Engineer: How does the starting nanobody sit on its target, a DUF1905 domain-containing protein from Micrococcales?

Target: MDLEVTGDIWYWRGPSPFHFVTVDDEGAEFLREIMREVTYGWGMIPVQARIGDTPYTTSLFPKNGGYIVPIKDAVRRAEELEDGDVVTISMTVTSSRWR

Starting design: EVQLVESGGGLVQAGGSLRLFCAASGFTVSDYNMAWLRQAPGKRREWVALIAFFGMTNYADSVKDRFTISRDNAKNTVSLQMNSLKPEDTAIYFCARLGDFYYDLWGQGTQVTVSS

This is the structural model for those sequences.
């Protein structure tokens, strides 16, 4: 199950500062439908992601009724991305029971 | 090698408080998304709280505003402060690490019993 997210990179200052992209409303609805199949209720969605040529694993974090996508520093540096840049993140969400 | 060990469970009266601890060995807790889950007798296991590696926290609706997940990076532990406990909070509480696709490491659990 695949999702593509496009958005601005933003920076969150703490408690461990990090960079994110917010999933738009259409993507958030898709993710909520997938999550009905999870064995446990829980607060993140593991994904295999890709920005440009750089694959990485991460987990989507639920926030304010939607989701945010963490961007690892190594990926951001490899793709030469900075705060405010618009980025497209492709990702695969598995439908397997999450153990 | 890698393991999680829960402690702090026990018997407490409704309205009381209890703090659970999860000690990790073989890996650094702040590198991972860490969670508490629980299972009451005859019920399916349910997620309770999560602290992401970047420090944001999230909670199941049933415990929001009563429970607080935190971590102590110096001690390599994750904690769950449980306030205003209700009999329906009675369960075995598990600490778990969220891996790439599923929770890939579990503690053995600690029993919490809330009496009326």
């Amino acid at each position: 199950m695949d999702l593509e997210v496009t958005g601005d990179i933003w920076y969150w200052r703490g408690p461990s500062p990090f960079h994110f992209v917010t999933v738009d409303d259409e993507g958030a609805e898709f993710l909520r439908e997938i999550m009905r199949e999870v064995t446990y209720g829980w607060g993140m969605i593991p994904v295999q992601a890709r920005i440009g040529d750089t694959p990485y694993t991460t987990s989507l974090f639920p926030k304010n009724g939607g989701y945010i996508v963490p961007i690892k520093d190594a990926v951001r540096r490899a793709e030469e991305l900075e705060d405010g840049d618009v980025v497209t993140i492709s990702m695969t969400v598995t439908s397997s029971r999450w153990r | 090698e890698v393991q999680l060990v829960e402690s702090g469970g026990g018997l407490v009266q409704a309205g009381g408080s209890l703090r659970l601890f999860c000690a990790a060995s073989g890996f650094t807790v702040s590198d991972y998304n860490m969670a508490w889950l629980r299972q009451a007798p005859g019920k399916r296991r349910e997620w309770v709280a999560l602290i992401a590696f970047f420090g944001m926290t999230n909670y199941a609706d049933s415990v929001k505003d009563r429970f607080t997940i935190s971590r102590d990076n110096a001690k390599n532990t994750v904690s769950l402060q449980m306030n205003s406990l209700k009999p329906e909070d009675t369960a075995i509480y598990f600490c778990a690490r969220l891996g790439d696709f599923y929770y890939d490491l579990w503690g053995q659990g600690t029993q919490v019993t809330v009496s009326s």

Analyst: Its CDR2 residues Phe54 and Met56 rest on an aromatic patch formed by the target's Trp12, Phe20 and Phe61. CDR3 reaches target Trp42, Pro46 and Thr57, while the framework leans on the loop around target Tyr40. Numbering is sequential along each chain. All structures and outcomes here are computed, with no experimental check.

Engineer: Is the p.Asn58Phe variant predicted to bind more strongly than the start?

Analyst: No, far more weakly. Binder Asn58 in CDR2 lies against target Phe61. The variant has no reliable placement, so crowding by the new ring is only a guess.

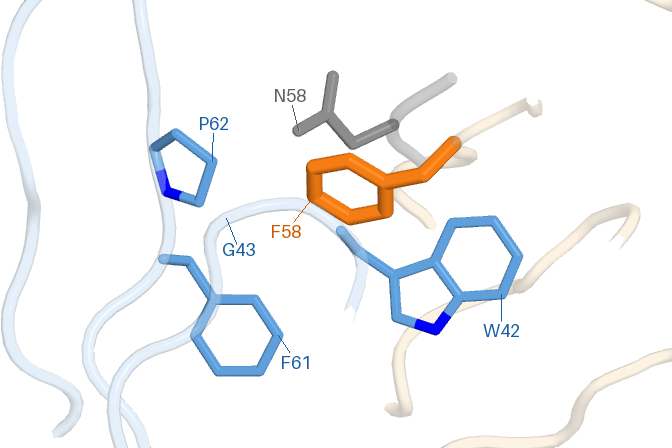
The p.Asn58Phe replacement near target Trp42, Gly43 and Phe61, with the old side chain gray, the new one orange and target residues blue. Here and below, any dashes link polar atoms that lie close in one sampled model; the discussion ignores those that don't recur across predictions.

Engineer: Is p.Gly55Ser expected to improve on that baseline?

Analyst: Yes, an improvement, and it is kept. Glycine only grazes target Trp12 and Pro15. Serine rests on Pro15 and hydrogen-bonds to target Ser16, so its small hydroxyl probably secures CDR2 to this loop.

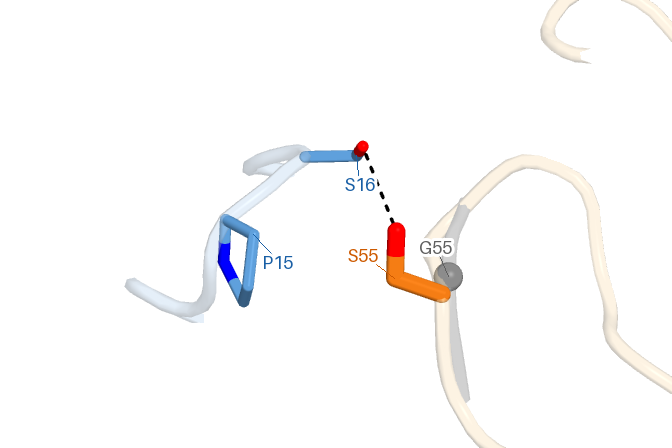
The p.Gly55Ser replacement beside target Pro15 and Ser16.

Engineer: Is p.Phe53Trp a predicted upgrade?

Analyst: No, a large downgrade. Binder Phe53 sits against target Phe18, whereas tryptophan leaves the docking uncertain. Its double ring may be too bulky.

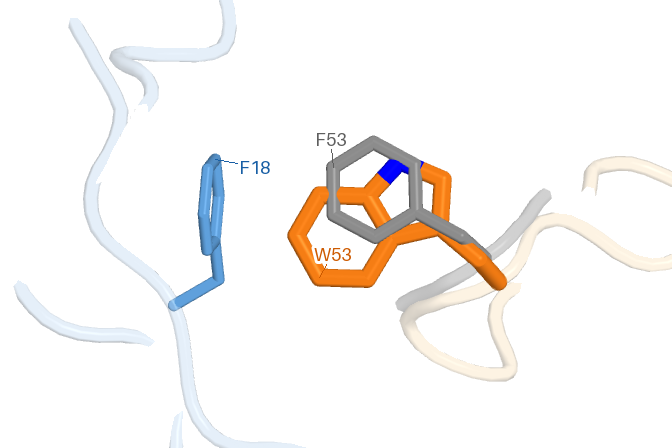
The p.Phe53Trp replacement beside target Phe18.

Engineer: Does p.Phe53Tyr + p.Asn58Gly + p.Leu98Ser improve modelled binding?

Analyst: Yes, and all three enter the baseline. Tyr53 still meets target Phe18. Gly58 gives up asparagine's contacts with target Gly43 and Phe61. In CDR3, Ser98 trades packing on target Met44 and Pro46 for a hydrogen bond to target Tyr40. The nanobody shifts, and its Asp100 backbone also bonds to Tyr40. No single replacement can take the credit.

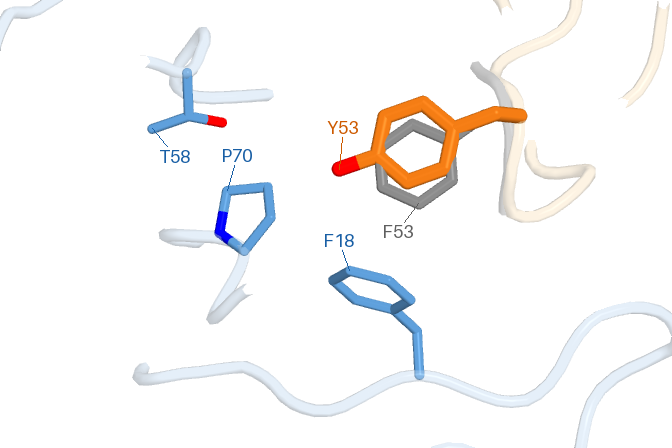
The p.Phe53Tyr replacement near target Phe18, Thr58 and Pro70.

Engineer: Should p.Phe54Met bind more strongly?

Analyst: No, it is predicted to be much weaker. Methionine touches the same target residues, Trp12, Phe18, Phe20 and Phe61, so the contacts don't explain it. A flat, rigid ring may fit among these aromatics better than a flexible chain.

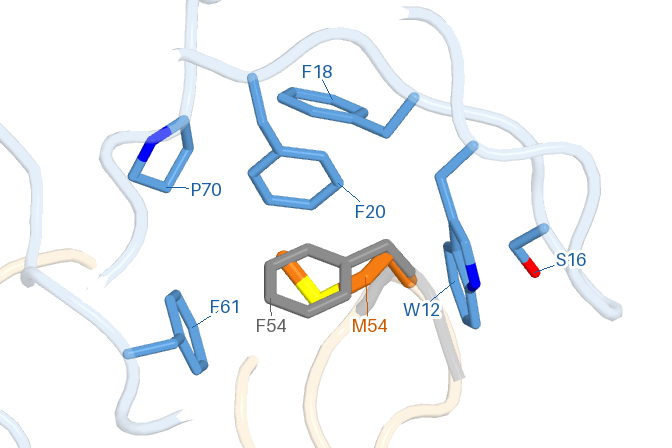
The p.Phe54Met replacement among target Trp12, Phe18, Phe20 and Phe61.

Engineer: Is p.Gly99Ala predicted to improve on the baseline?

Analyst: No, a step backward. Neither residue makes lasting contact with the target. Perhaps CDR3 needs a backbone bend that glycine adopts more easily.

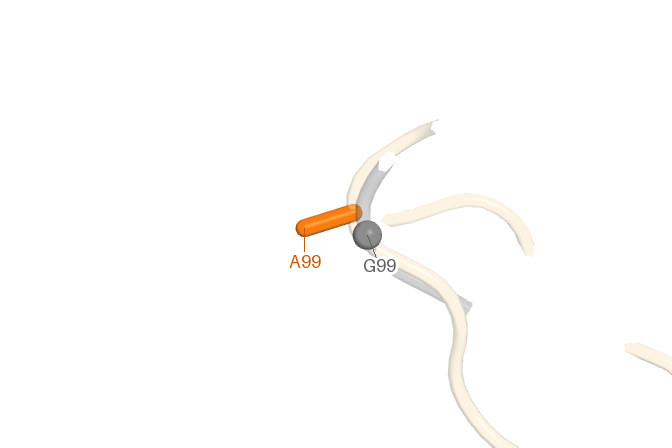
The p.Gly99Ala replacement, with no target residue near enough to draw.

Engineer: Does p.Phe54Tyr come out as an upgrade?

Analyst: No, a steep predicted downgrade. Tyrosine keeps target Phe18 and Phe20 but loses Trp12 and Phe61, and binder Asp100 lets go of target Tyr40 and Thr58. The hydrophobic patch seems to accommodate an added hydroxyl poorly.

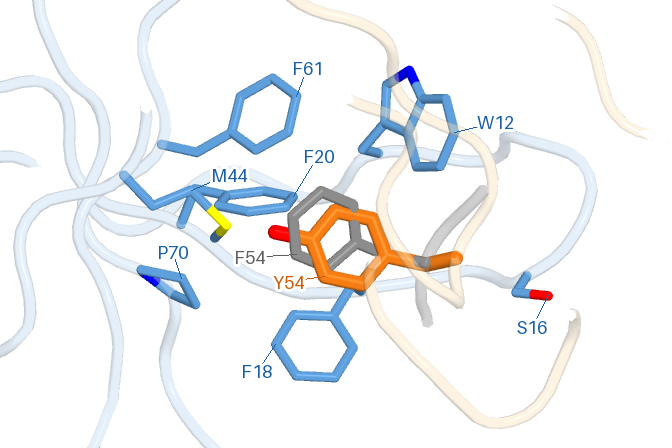
The p.Phe54Tyr replacement among target Trp12, Phe18, Phe20 and Phe61.

Engineer: Does p.Tyr102Pro improve computed binding?

Analyst: No, a regression. Tyrosine just brushes target Tyr40, while proline packs against Tyr40, Pro46 and Ser96, with a backbone bond to Ser96. But binder Ser55 loses target Pro15, and binder Met56 loses target Lys63 and Ile68. The CDR3 gains may come at CDR2's expense.

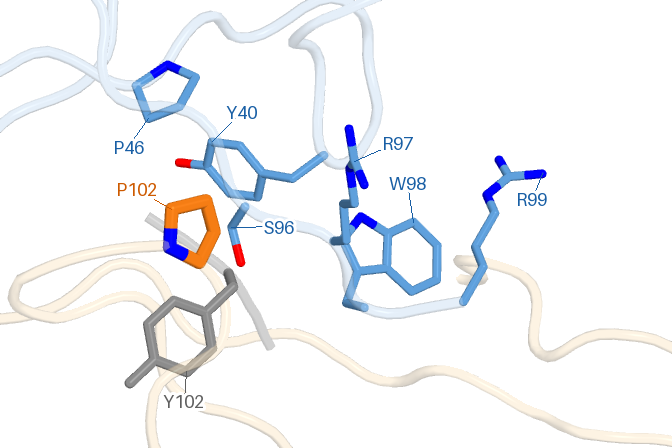
The p.Tyr102Pro replacement near target Tyr40, Pro46 and Ser96.

Engineer: Is p.Asp100Leu a stronger binder in the predictions?

Analyst: No, far weaker, with no dependable pose. Binder Asp100 hydrogen-bonds to target Thr57 and forms a salt bridge with target Lys72, while its backbone bonds to target Tyr40 and Ser59. Leucine's side chain offers neither charge nor hydrogen bonding, which likely removes an anchor.

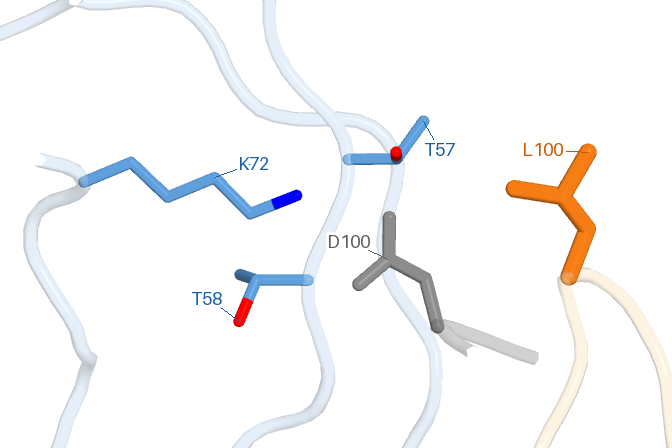
The p.Asp100Leu variant laid onto the earlier pose, near target Thr57, Thr58 and Lys72.

Engineer: Is p.Phe101Leu expected to beat the baseline?

Analyst: Yes, an improvement, and it is carried forward. Leucine keeps target Pro46 and Thr57 but drops Val47, and binder Asp100 gains a backbone-to-backbone hydrogen bond with target Ser59. The smaller side chain may let CDR3 settle against that strand.

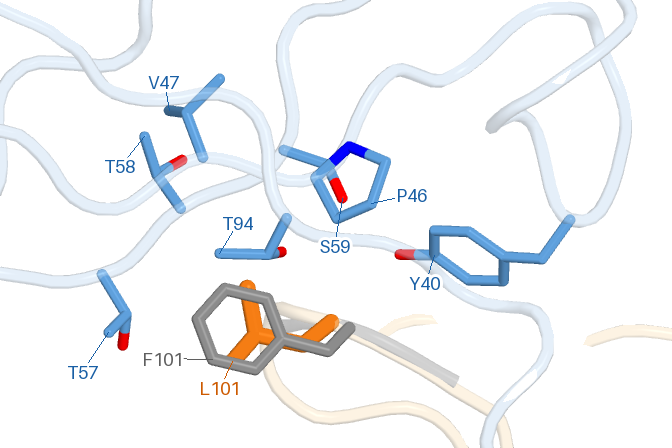
The p.Phe101Leu replacement near target Pro46, Val47, Thr57 and Ser59.

Engineer: Is p.Tyr53Phe + p.Ser55Gly + p.Leu101Phe an upgrade?

Analyst: No, a predicted downgrade. Phe53 adds contacts with target Ser16, Phe61 and Pro70, and Phe101 reaches target Tyr40. However, Gly55 loses the bond to target Ser16, and binder Phe54 and Met56 shed some packing. Undoing two earlier gains could account for this, so position 53 cannot be judged separately.

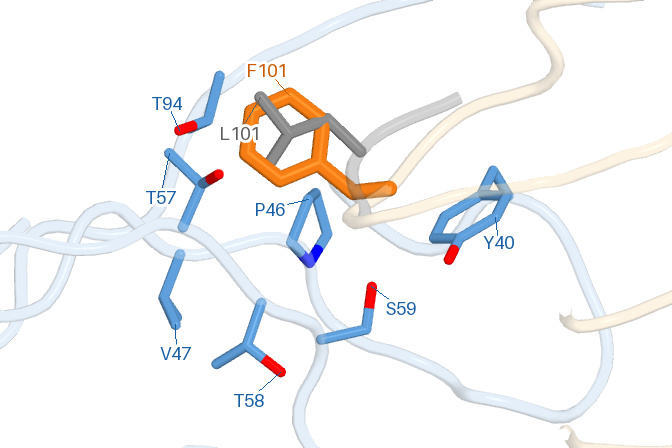
The p.Leu101Phe replacement near target Tyr40, Pro46 and Thr57.

Engineer: Does p.Tyr53Arg improve predicted binding?

Analyst: No, a severe regression. Arginine still touches target Phe18, and its backbone bonds to target Ser16, so the contacts give no clear reason. Its positive charge may be unwelcome near target Lys72.

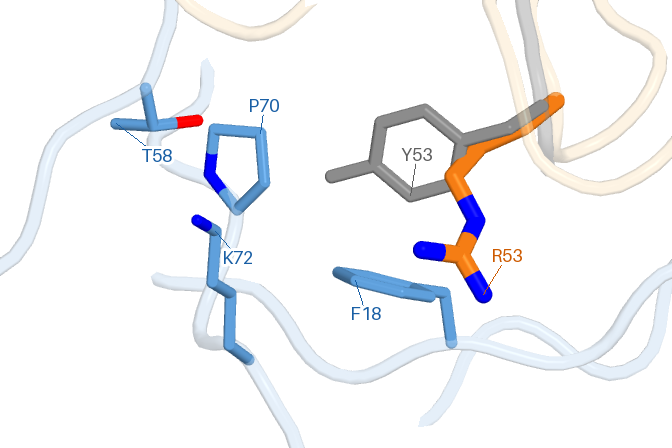
The p.Tyr53Arg replacement near target Phe18 and Lys72.

Engineer: Is p.Leu50Thr modelled as a stronger binder?

Analyst: No, about equivalent, so leucine stays. Threonine retains target Trp42 and loses Met44, while binder Asn33 picks up target Phe61. This CDR2 position appears to tolerate a smaller residue.

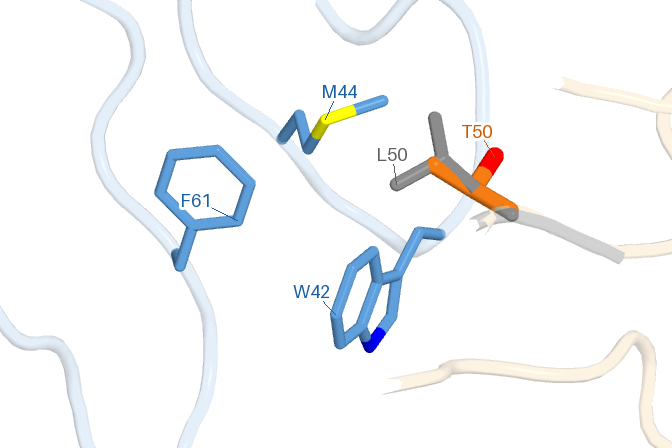
The p.Leu50Thr replacement near target Trp42, Met44 and Phe61.

Engineer: Is p.Ser98Trp a predicted improvement on the baseline?

Analyst: No, a long step backward. Tryptophan swaps serine's hydrogen bond to target Tyr40 for packing on Tyr40 and Pro46. Binder Asp100 loses its Tyr40 bond, its backbone-to-backbone bond with target Ser59 and its contact with target Thr58. The bulk probably displaces CDR3.

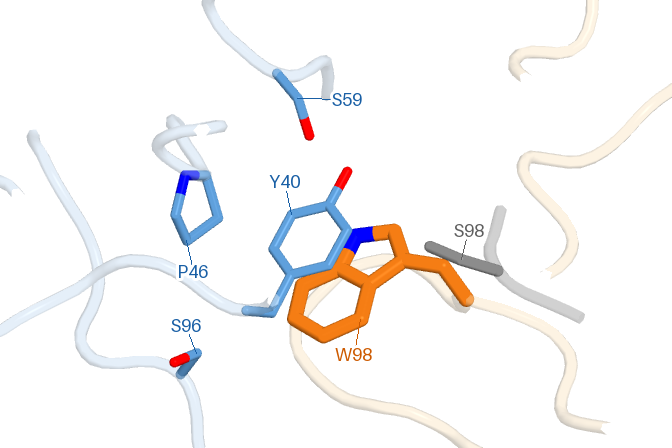
The p.Ser98Trp replacement near target Tyr40, Pro46 and Ser59.

Engineer: Is p.Tyr53Arg + p.Ser98Arg + p.Leu101Val an upgrade?

Analyst: No, a large predicted downgrade, with no trustworthy placement. The replaced residues normally meet target Phe18, Tyr40, and Pro46 with Thr57, respectively. Arg53 already fares badly alone, so this trial says little about the other two.

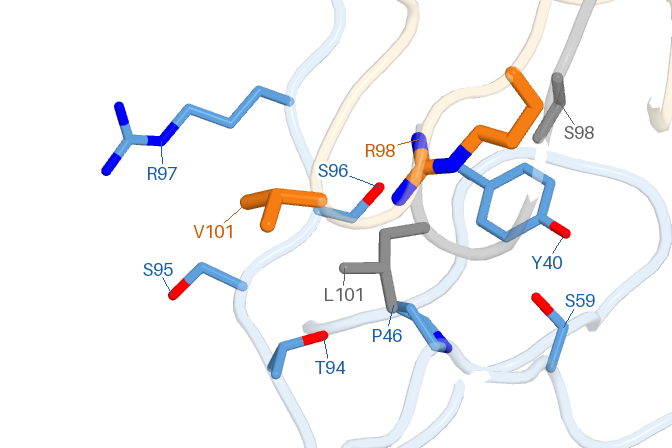
The p.Leu101Val and p.Ser98Arg replacements near target Tyr40, Pro46 and Ser59.

Engineer: Does p.Tyr53His improve expected binding?

Analyst: No, a regression. Histidine stays against target Phe18, but binder Asp100 loses its backbone bond to target Tyr40. A smaller, more polar ring may support the pose less well.

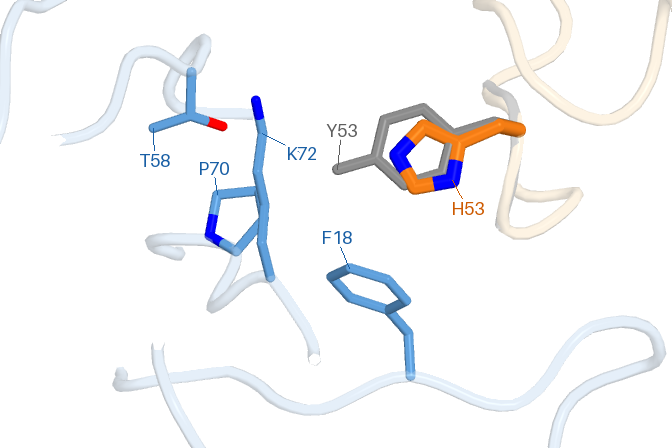
The p.Tyr53His replacement near target Phe18, Thr58 and Pro70.

Engineer: Is p.Ser55Asn predicted to bind more strongly?

Analyst: No, more weakly. Asparagine keeps target Pro15 but loses the hydrogen bond to target Ser16, perhaps because its longer side chain misplaces the polar group.

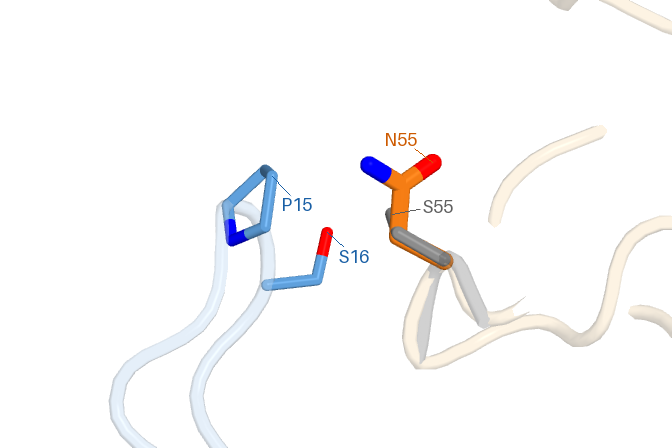
The p.Ser55Asn replacement beside target Pro15 and Ser16.

Engineer: Which design is best overall?

Analyst: The one carrying p.Phe53Tyr + p.Gly55Ser + p.Asn58Gly + p.Leu98Ser + p.Phe101Leu. It is predicted to bind far better than the start, with a confidently modelled interface.

Final design: EVQLVESGGGLVQAGGSLRLFCAASGFTVSDYNMAWLRQAPGKRREWVALIAYFSMTGYADSVKDRFTISRDNAKNTVSLQMNSLKPEDTAIYFCARSGDLYYDLWGQGTQVTVSS

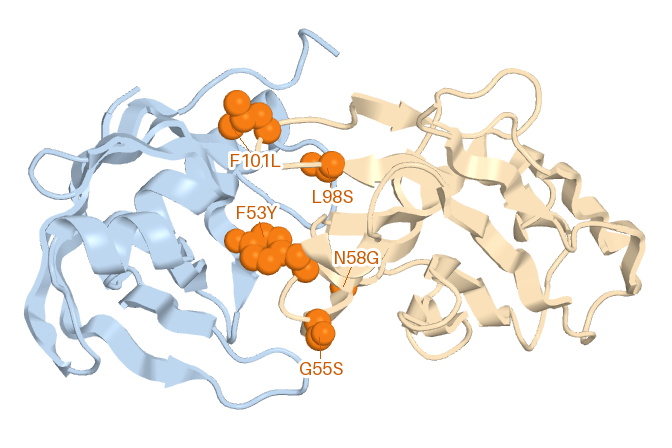
The final complex, with the target pale blue, the binder pale orange and side chains that differ from the start as orange spheres.

Engineer: What does this target want from a binder?

Analyst: The predictions favor a hydrophobic CDR2 grip and a polar CDR3 anchor. In CDR2, that means Phe54 in the target's aromatic patch with Met56 alongside, a six-membered aromatic ring at 53 against target Phe18, and Ser55 bonding to target Ser16. In CDR3, they favor Asp100 facing target Thr57 and Lys72, flanked by Gly99 and a hydrophobic, modestly sized Leu101. Small residues at binder positions 58 and 98 belong to the best design, though they arrive only as part of a group.

The predictions disfavor big rings at 58 or 98, tryptophan, arginine or histidine at 53, methionine or tyrosine at 54, proline at 102, and a hydrophobic residue in place of Asp100. Extra contacts tend not to pay when they disturb either anchor.